# An antibody Fv against Plethodontid modulating factor

The starting design is an antibody Fv that meets its target, Plethodontid modulating factor, with loops from both chains.

Target sequence: MAKFLALLLTTAAALGLVQAQCPANAVLCGTTIVDTLQCAPEGSLVFITPAGNDPRNCAFHTNEDGLPQGRGAFCCAEGRCFQNGLQASCD

Starting design: VH: QVHLQQSGAELLRPGTSVKMSCKASGYIPISLSIGWTKQRPGHGLEWIGDINLFIGLVNYNEKFKGKATLTADKSSSTAYMQFSSLTSEDSAIYYCARQYDNGPFIHGYAYWGQGTSVTVSS VL: DIILTQDELSNPVTSGESVSISCRSSKSVLQILGHNLLNWFLQRPGQSPQLLIYLASKRFSGVSDRFSGSGSGTDFTLEISRVKAEDVGVYYCQQEDASTVTFGGGTKLEIK

Modelled complex:
């Protein structure tokens, strides 16, 4: 469904960037969060990412409010986090 | 060596509030959370919630929303938990616990404080 | 909400025996990248809990190889071989998901 694509009529131009909310209760790769859905900034993921890893290569749970969490975060090798629906895998 | 030092025992009256602390030594605040659990005498462990010390993100067990408030002071590596409107059912030992990071994964609660005993009398 | 159920051990255990402790979840335990987010803890009398097993089957640093974990989905088992007096206490399973952490009710291990 495209309701989070409802054009984001809040229009970032007037108030700076407005981030769409990530899907709740999902497992998302950092690339999905930052690049595909743009539902959280990379800077915010850095603070929940296992030390020494690029957030884009890691999978994160989102809570019921759609916020990425550090609990259970797991990092794949570079370029190896793949999104399949609301689940992620390392390959 | 990670060590979690919790504040001392509390004896309190019903209807008051209490704020207890959990100070981490050797703690790196960037990506790890401090969790809080309740254990009544003769009962099991009950998760209250956790807080990421750096960004302040909090998750609560629904049962404790409105009852518990989790806060943190990252400059002192200290997590706090405040309970409001105390009743005798709040008499328990409260533990804080910290995750650990083994490289690719942030694991559950590997390091535990010694516990804070709370007694709500009368 | 996920509920973790742990059965009681039917009899006190003789030192040197092996014992299995079960943990059943009301829903499949969360997986991330193929790993089951289920942990096992021991709480010895008068002590704080200590982590034994994480990711269902991996021993935490310093934990004796007498402890092993297995299972997936909704059914998990902690095995303790050659039970010793120091193993006395309450064993808790614990699951993690994005929003919450849940502990099982605990399984008390006693030695006769």
């Amino acid at each position: 469904m495209a309701k989070f694509l409802a054009l984001l009529l809040t229009t970032a131009a007037a108030l700076g960037l407005v981030q769409a909310q990530c899907p709740a209760n999902a497992v998302l790769c950092g690339t999905t969060i930052v690049d595909t859905l743009q539902c959280a900034p990379e800077g915010s993921l850095v603070f929940i990412t296992p030390a020494g890893n690029d957030p884009r290569n890691c999978a994160f749970h989102t809570n019921e409010d759609g916020l990425p969490q550090g609990r259970g975060a797991f990092c794949c090798a570079e370029g190896r986090c793949f999104q399949n629906g609301l689940q992620a895998s390392c390959d | 060596q990670v060590h979690l030092q919790q504040s001392g025992a509390e004896l309190l009256r019903p209807g008051t509030s209490v704020k207890m602390s959990c100070k981490a030594s050797g703690y790196i605040p960037i990506s790890l959370s401090i969790g809080w659990t309740k254990q009544r005498p003769g009962h099991g462990l009950e998760w209250i919630g956790d807080i990421n010390l750096f960004i302040g993100l909090v998750n609560y067990n629904e049962k404790f929303k409105g009852k518990a408030t989790l806060t943190a002071d990252k400059s002192s590596s200290t997590a706090y938990m405040q309970f409001s409107s105390l009743t005798s059912e709040d008499s328990a030992i409260y533990y804080c616990a910290r995750q650990y990071d083994n490289g690719p994964f942030i694991h559950g609660y590997a390091y535990w404080g010694q516990g804070t005993s709370v007694t709500v009398s009368s | 909400d996920i509920i973790l159920t742990q059965d009681e051990l039917s009899n006190p255990v003789t030192s040197g025996e092996s014992v299995s402790i079960s943990c059943r979840s009301s829903k499949s335990v969360l997986q991330i990248l193929g790993h089951n987010l289920l942990n096992w803890f021991l709480q010895r009398p008068g002590q704080s809990p200590q982590l034994l097993i994480y990711l269902a089957s991996k021993r935490f640093s310093g934990v004796s190889d007498r402890f092993s974990g297995s299972g997936s989905g909704t059914d998990f088992t902690l095995e303790i071989s050659r039970v010793k007096a120091e193993d006395v206490g309450v064993y808790y399973c614990q699951q993690e998901d994005a929003s919450t952490v849940t502990f099982g009710g605990g399984t008390k291990l006693e030695i006769k």

Numbering is sequential along each chain. All structures and binding outcomes here come from computation, not measurement.

Heavy-chain I30, F54 and I55 gather around target F47, while heavy-chain P104 and F105 and light-chain L33 rest against target F74. Target R71 forms a salt bridge with heavy-chain D50 and lies along the third light-chain loop. Each round alters the template, the best design so far.

## 1. Heavy-chain F105R/light-chain I32Y

The prediction for heavy-chain F105R/light-chain I32Y is reduced binding. In the template, the phenylalanine covers target G72 and F74, and the isoleucine meets target A59 and H61. The variant cannot be placed reliably, so contacts do not explain the loss.

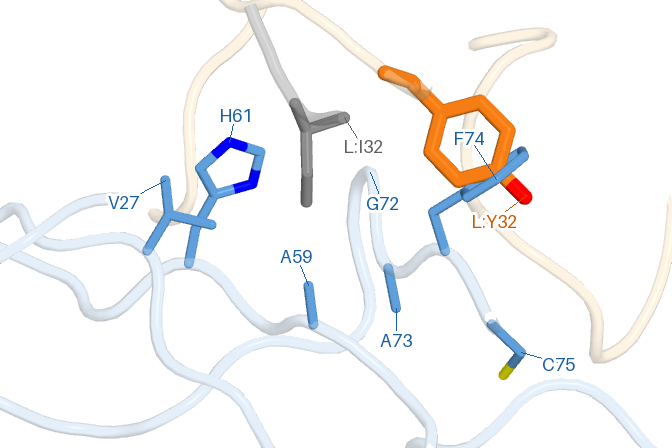
Light-chain I32Y overlaid on the template's pose, with the old side chain gray, the new one orange, and target residues including A59, H61 and F74 blue. These views use one predicted model apiece and draw its polar contacts as dashes; only those that persist from model to model count as bonds in the text.

## 2. Heavy-chain N59R

With heavy-chain N59R, computed affinity declines. The asparagine hydrogen-bonds to target N63 and Q69. A long, charged arginine may fit that polar site poorly, though its placement is uncertain.

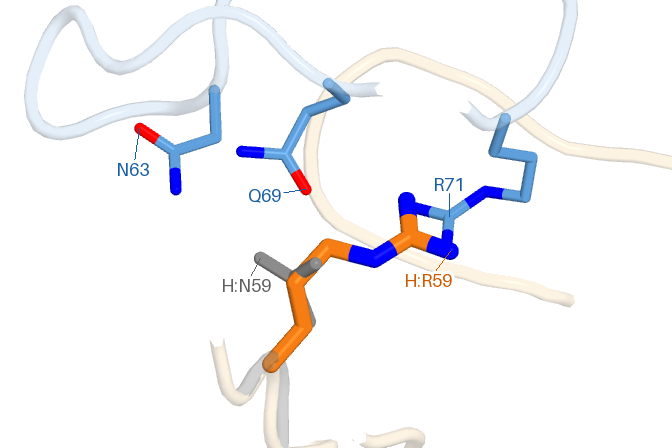
Heavy-chain N59R overlaid on the template's pose, with target N63, Q69 and R71.

## 3. Heavy-chain S31Y

Heavy-chain S31Y is expected to bind more loosely than the template. The serine touches target I48 and shares a backbone hydrogen bond with target F47. Tyrosine could crowd this close approach, but no dependable structure confirms it.

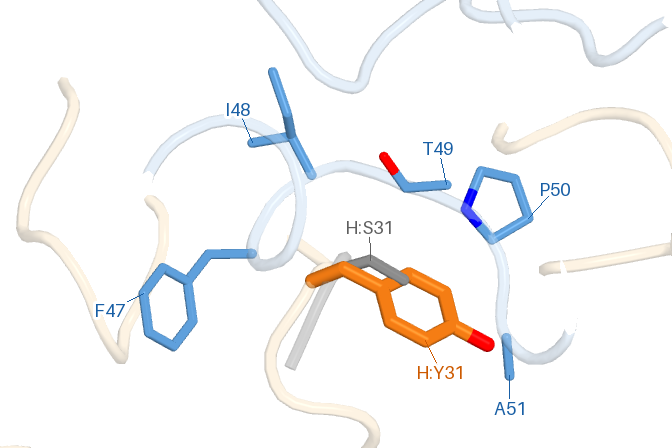
Heavy-chain S31Y beside target F47 through A51.

## 4. Heavy-chain P104R

Calculations indicate that heavy-chain P104R strongly favors complex formation. The position keeps its backbone hydrogen bond to target C75 but gives up packing against target F74. Elsewhere, heavy-chain N52 gains a hydrogen bond to the target F47 backbone, and heavy-chain D101 and I106 settle against target A51 and G70, respectively.

Proline restricts backbone geometry, so the benefit may come from freeing the loop rather than adding charge. The change enters the template.

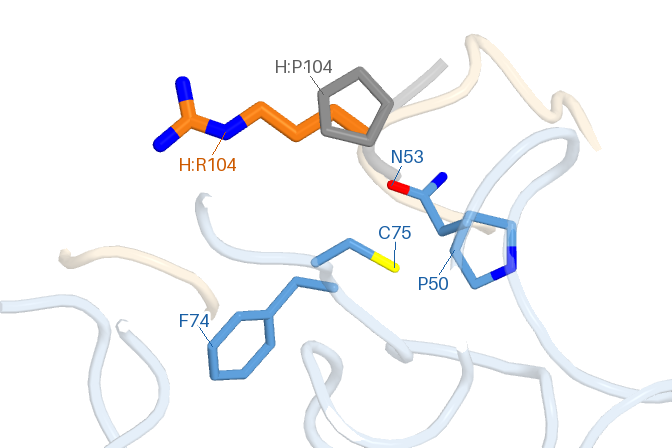
Heavy-chain P104R with target P50, N53, F74 and C75.

## 5. Light-chain S99T

For light-chain S99T, the prediction is greatly reduced binding. Serine only grazes target N63, E64 and R71, whereas threonine presses against target N63 and Q69. Light-chain A98 loses contact with target N63, although light-chain E96 gains a salt bridge to target R71. The added methyl may disturb the loop, but the contacts hardly explain so large a penalty.

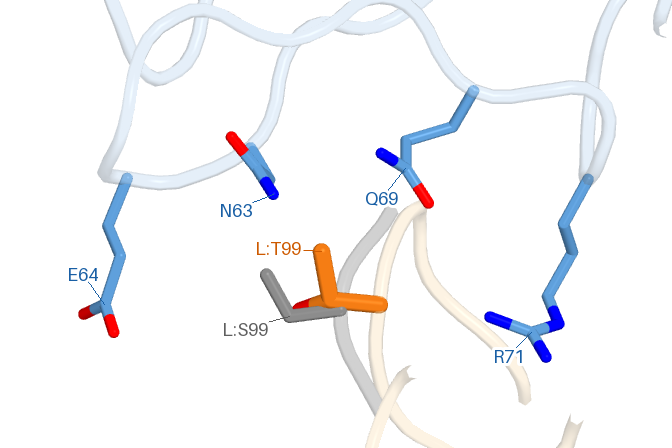
Light-chain S99T with target N63, E64, Q69 and R71.

## 6. Light-chain A98L/V101Y

Modelled affinity falls steeply with light-chain A98L/V101Y. Leucine retains contact with target H61 but loses target N63, and its backbone now bonds to target Q69. Tyrosine lies against target R71, as valine does, while light-chain E96 loses its packing there. The combined bulk plausibly crowds this site.

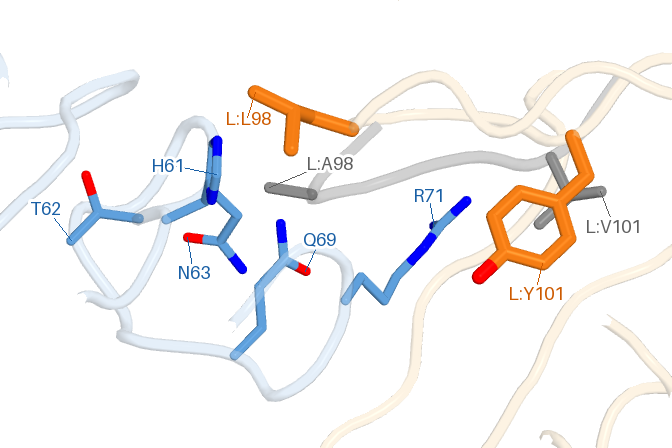
Light-chain A98L/V101Y with target H61, N63, Q69 and R71.

## 7. Heavy-chain F105R/light-chain E96Y

Heavy-chain F105R/light-chain E96Y is expected to bind far more loosely. The positions keep their respective partners, target F74 and R71, but the chemistry differs: a cation replaces an aromatic ring, and a negative charge disappears beside the target's arginine. Either could be costly.

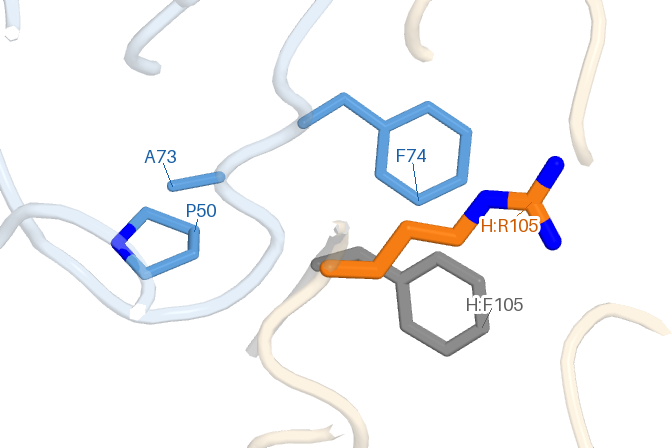
Heavy-chain F105R with target P50, A73 and F74.

## 8. Heavy-chain D50Y/light-chain I32Y

By calculation, heavy-chain D50Y/light-chain I32Y strongly disfavors the complex. It removes the aspartate paired with target R71 and the isoleucine resting on target F74. Losing the salt bridge is a plausible cause, but the variant has no trustworthy pose and the changes are not separated.

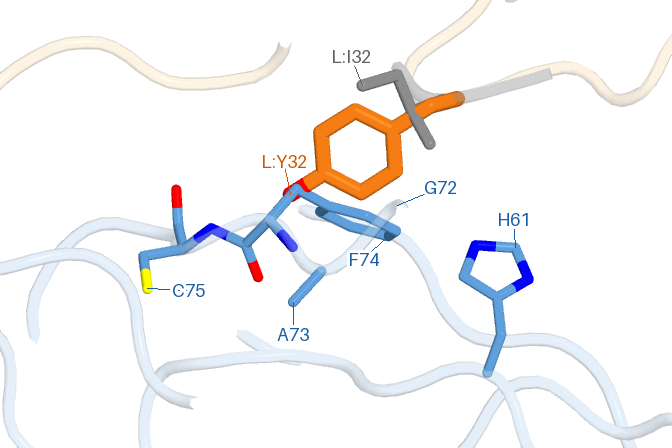
Light-chain I32Y overlaid on the template's pose, with target H61 and G72 through C75.

## 9. Heavy-chain I30L/light-chain L38F

The prediction for heavy-chain I30L/light-chain L38F is enhanced binding. The new leucine meets target F47, as isoleucine does, and light-chain position 38 has no persistent target contact before or after. A better hydrophobic fit or firmer loop support is possible, but the contacts reveal neither. Both changes are carried forward.

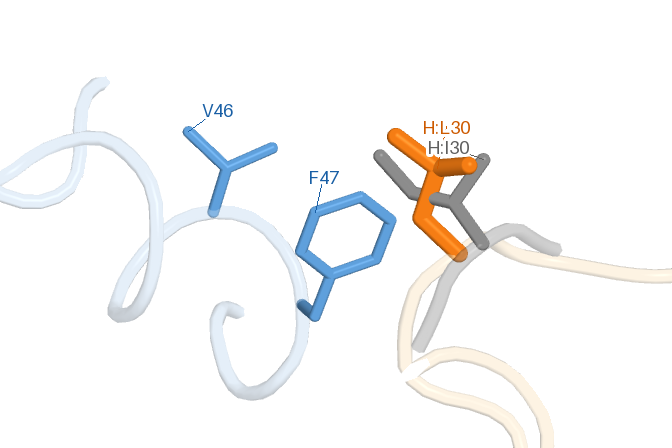
Heavy-chain I30L with target V46 and F47.

## 10. Heavy-chain S31M/light-chain I32F

Computed affinity drops sharply with heavy-chain S31M/light-chain I32F. Methionine extends the serine's contact with target I48 to F47 and A51. Phenylalanine keeps target F74 but trades target H61 for V27 and A59. Meanwhile, heavy-chain Q99 and D101 lose their packing against target R71 and A51. The larger side chains may win local contacts at the expense of overall fit.

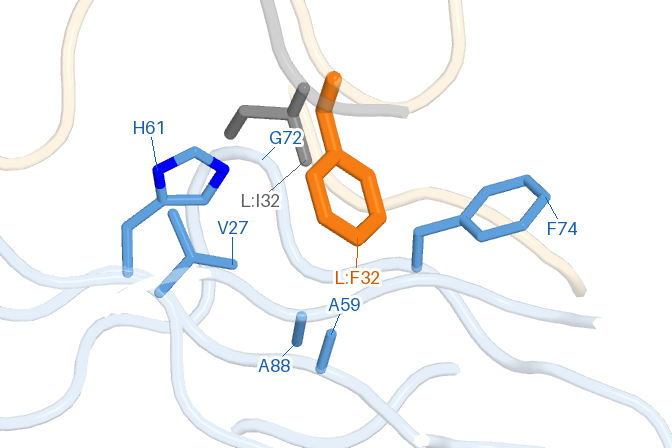
Light-chain I32F with target V27, A59, H61 and F74.

## 11. Heavy-chain S31T/G103W

Heavy-chain S31T/G103W is predicted to bind less tightly. Threonine adds contact with target F47 and T49, and tryptophan reaches target A51 while preserving the backbone hydrogen bond to target N53. Heavy-chain Q99 again parts from target R71. That shift, or the loss of glycine's flexibility, may outweigh the added packing.

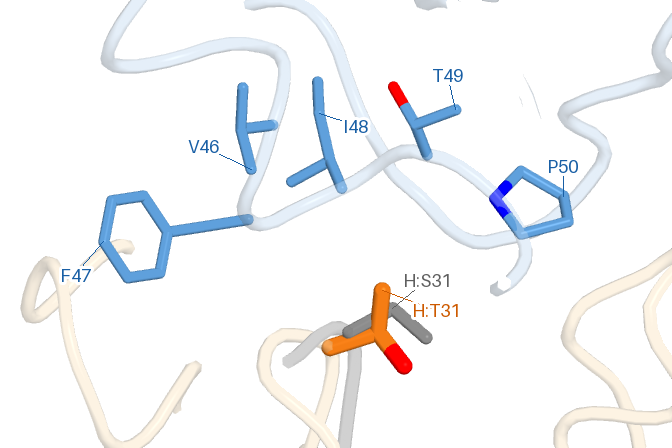
Heavy-chain S31T beside target V46 through P50.

## 12. Heavy-chain D50Y/I55T

Calculations show heavy-chain D50Y/I55T strongly disfavoring association. Tyrosine replaces the salt bridge to target R71 with packing and hydrogen bonding. It also bonds to target Q69, which heavy-chain N59 releases. Threonine still touches target F47, with less nonpolar surface to offer. As in round 8, the lost charge pair is a likely but unisolated cause.

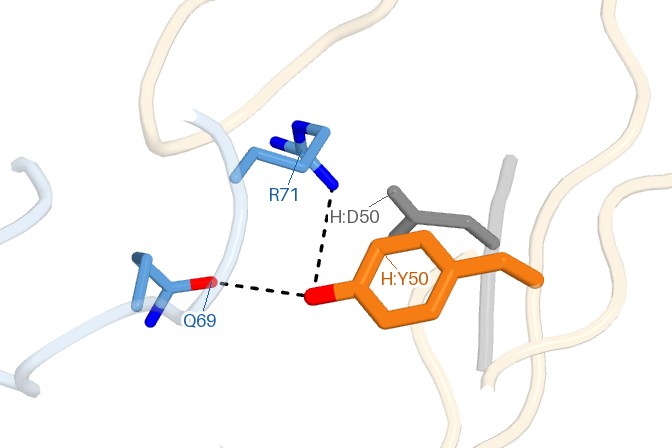
Heavy-chain D50Y with target Q69 and R71.

## 13. Heavy-chain L57Q/Q99T

Heavy-chain L57Q/Q99T is predicted to enhance binding. Where leucine only brushes the target, the new glutamine lies against target L67 and hydrogen-bonds to target Q69, so both its stem and its amide find partners. Threonine maintains contact with target R71, which heavy-chain Y109 joins as light-chain V101 leaves. Heavy-chain R104 and F105 also gain packing against target F74 and G72. Either change may be responsible, and both enter the template.

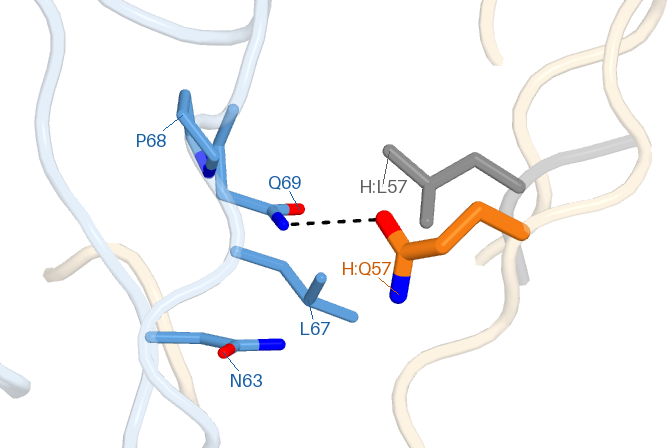
Heavy-chain L57Q with target N63, L67, P68 and Q69.

## 14. Heavy-chain F54V/light-chain L33Y

Modelled affinity declines greatly with heavy-chain F54V/light-chain L33Y. Valine still meets target F47, but without an aromatic face. The leucine spans target A59, F74, C76, A88, S89 and C90, whereas tyrosine retains only C90, suggesting that its rigid ring fits this patch poorly. Heavy-chain R104 also loses a hydrogen bond to the target C75 backbone, and light-chain H35 leaves target F74.

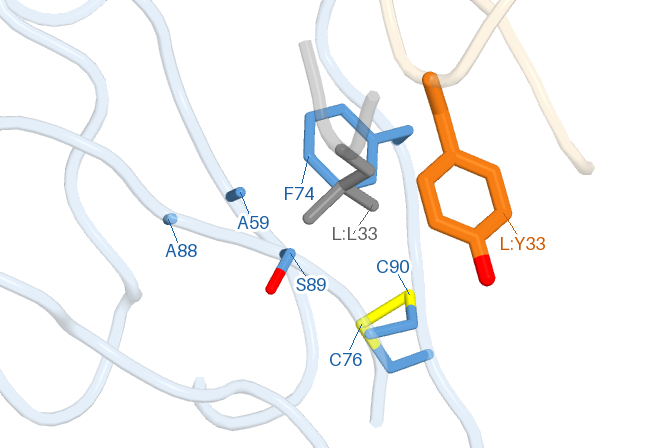
Light-chain L33Y with target A59, F74, C76 and A88 through C90.

## 15. Light-chain H35T

In the calculations, light-chain H35T disfavors complex formation. Histidine leans on target F74, while the shorter threonine makes no lasting target contact. The effect appears to spread: heavy-chain S31, Q57 and T99 lose their respective interactions with target I48, Q69 and R71.

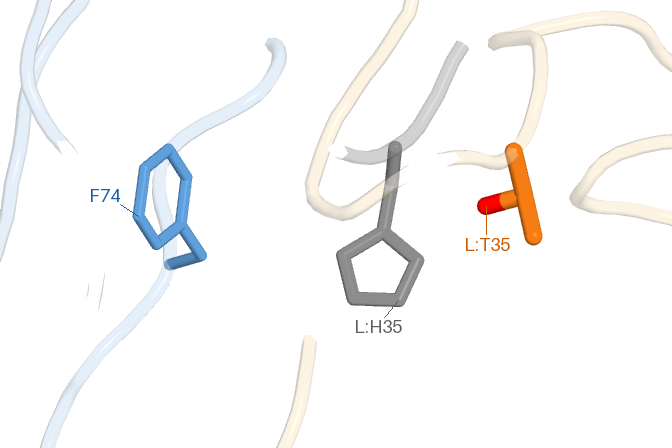
Light-chain H35T with target F74.

## The resulting design

The best design is the template from round 13, carrying heavy-chain I30L/L57Q/Q99T/P104R and light-chain L38F. It is predicted to bind far better than the starting design, with a confidently modelled interface.

Final sequence: VH: QVHLQQSGAELLRPGTSVKMSCKASGYIPLSLSIGWTKQRPGHGLEWIGDINLFIGQVNYNEKFKGKATLTADKSSSTAYMQFSSLTSEDSAIYYCARTYDNGRFIHGYAYWGQGTSVTVSS VL: DIILTQDELSNPVTSGESVSISCRSSKSVLQILGHNLFNWFLQRPGQSPQLLIYLASKRFSGVSDRFSGSGSGTDFTLEISRVKAEDVGVYYCQQEDASTVTFGGGTKLEIK

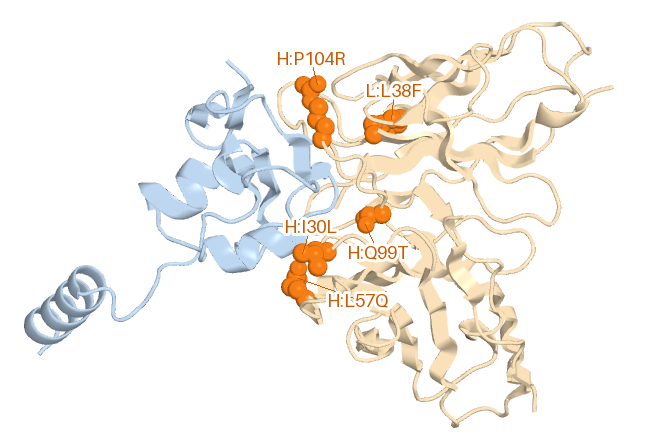
The whole final complex, with the target pale blue, the binder pale orange, and side chains that differ from the start as orange spheres.

## What the target wants

The predictions favor hydrophobic cover for the target's F47 and F74. Heavy-chain L30, F54 and I55 serve the first. Heavy-chain F105 and light-chain I32, L33 and H35 serve the second, and every variant with an aromatic at light-chain 32 or 33 fares worse, though always alongside another change. At heavy-chain 104, arginine is strongly preferred to proline.

Around target R71, the favored designs keep the acidic heavy-chain D50 and light-chain E96. Next to target N63 and Q69 they place neutral amides, heavy-chain N59 and Q57.

The predictions also favor keeping heavy-chain S31 and light-chain S99 small. Paired changes suggest the same, less firmly, for heavy-chain G103 and light-chain A98 and V101. Extra bulk at these positions is best avoided, even when it adds contacts.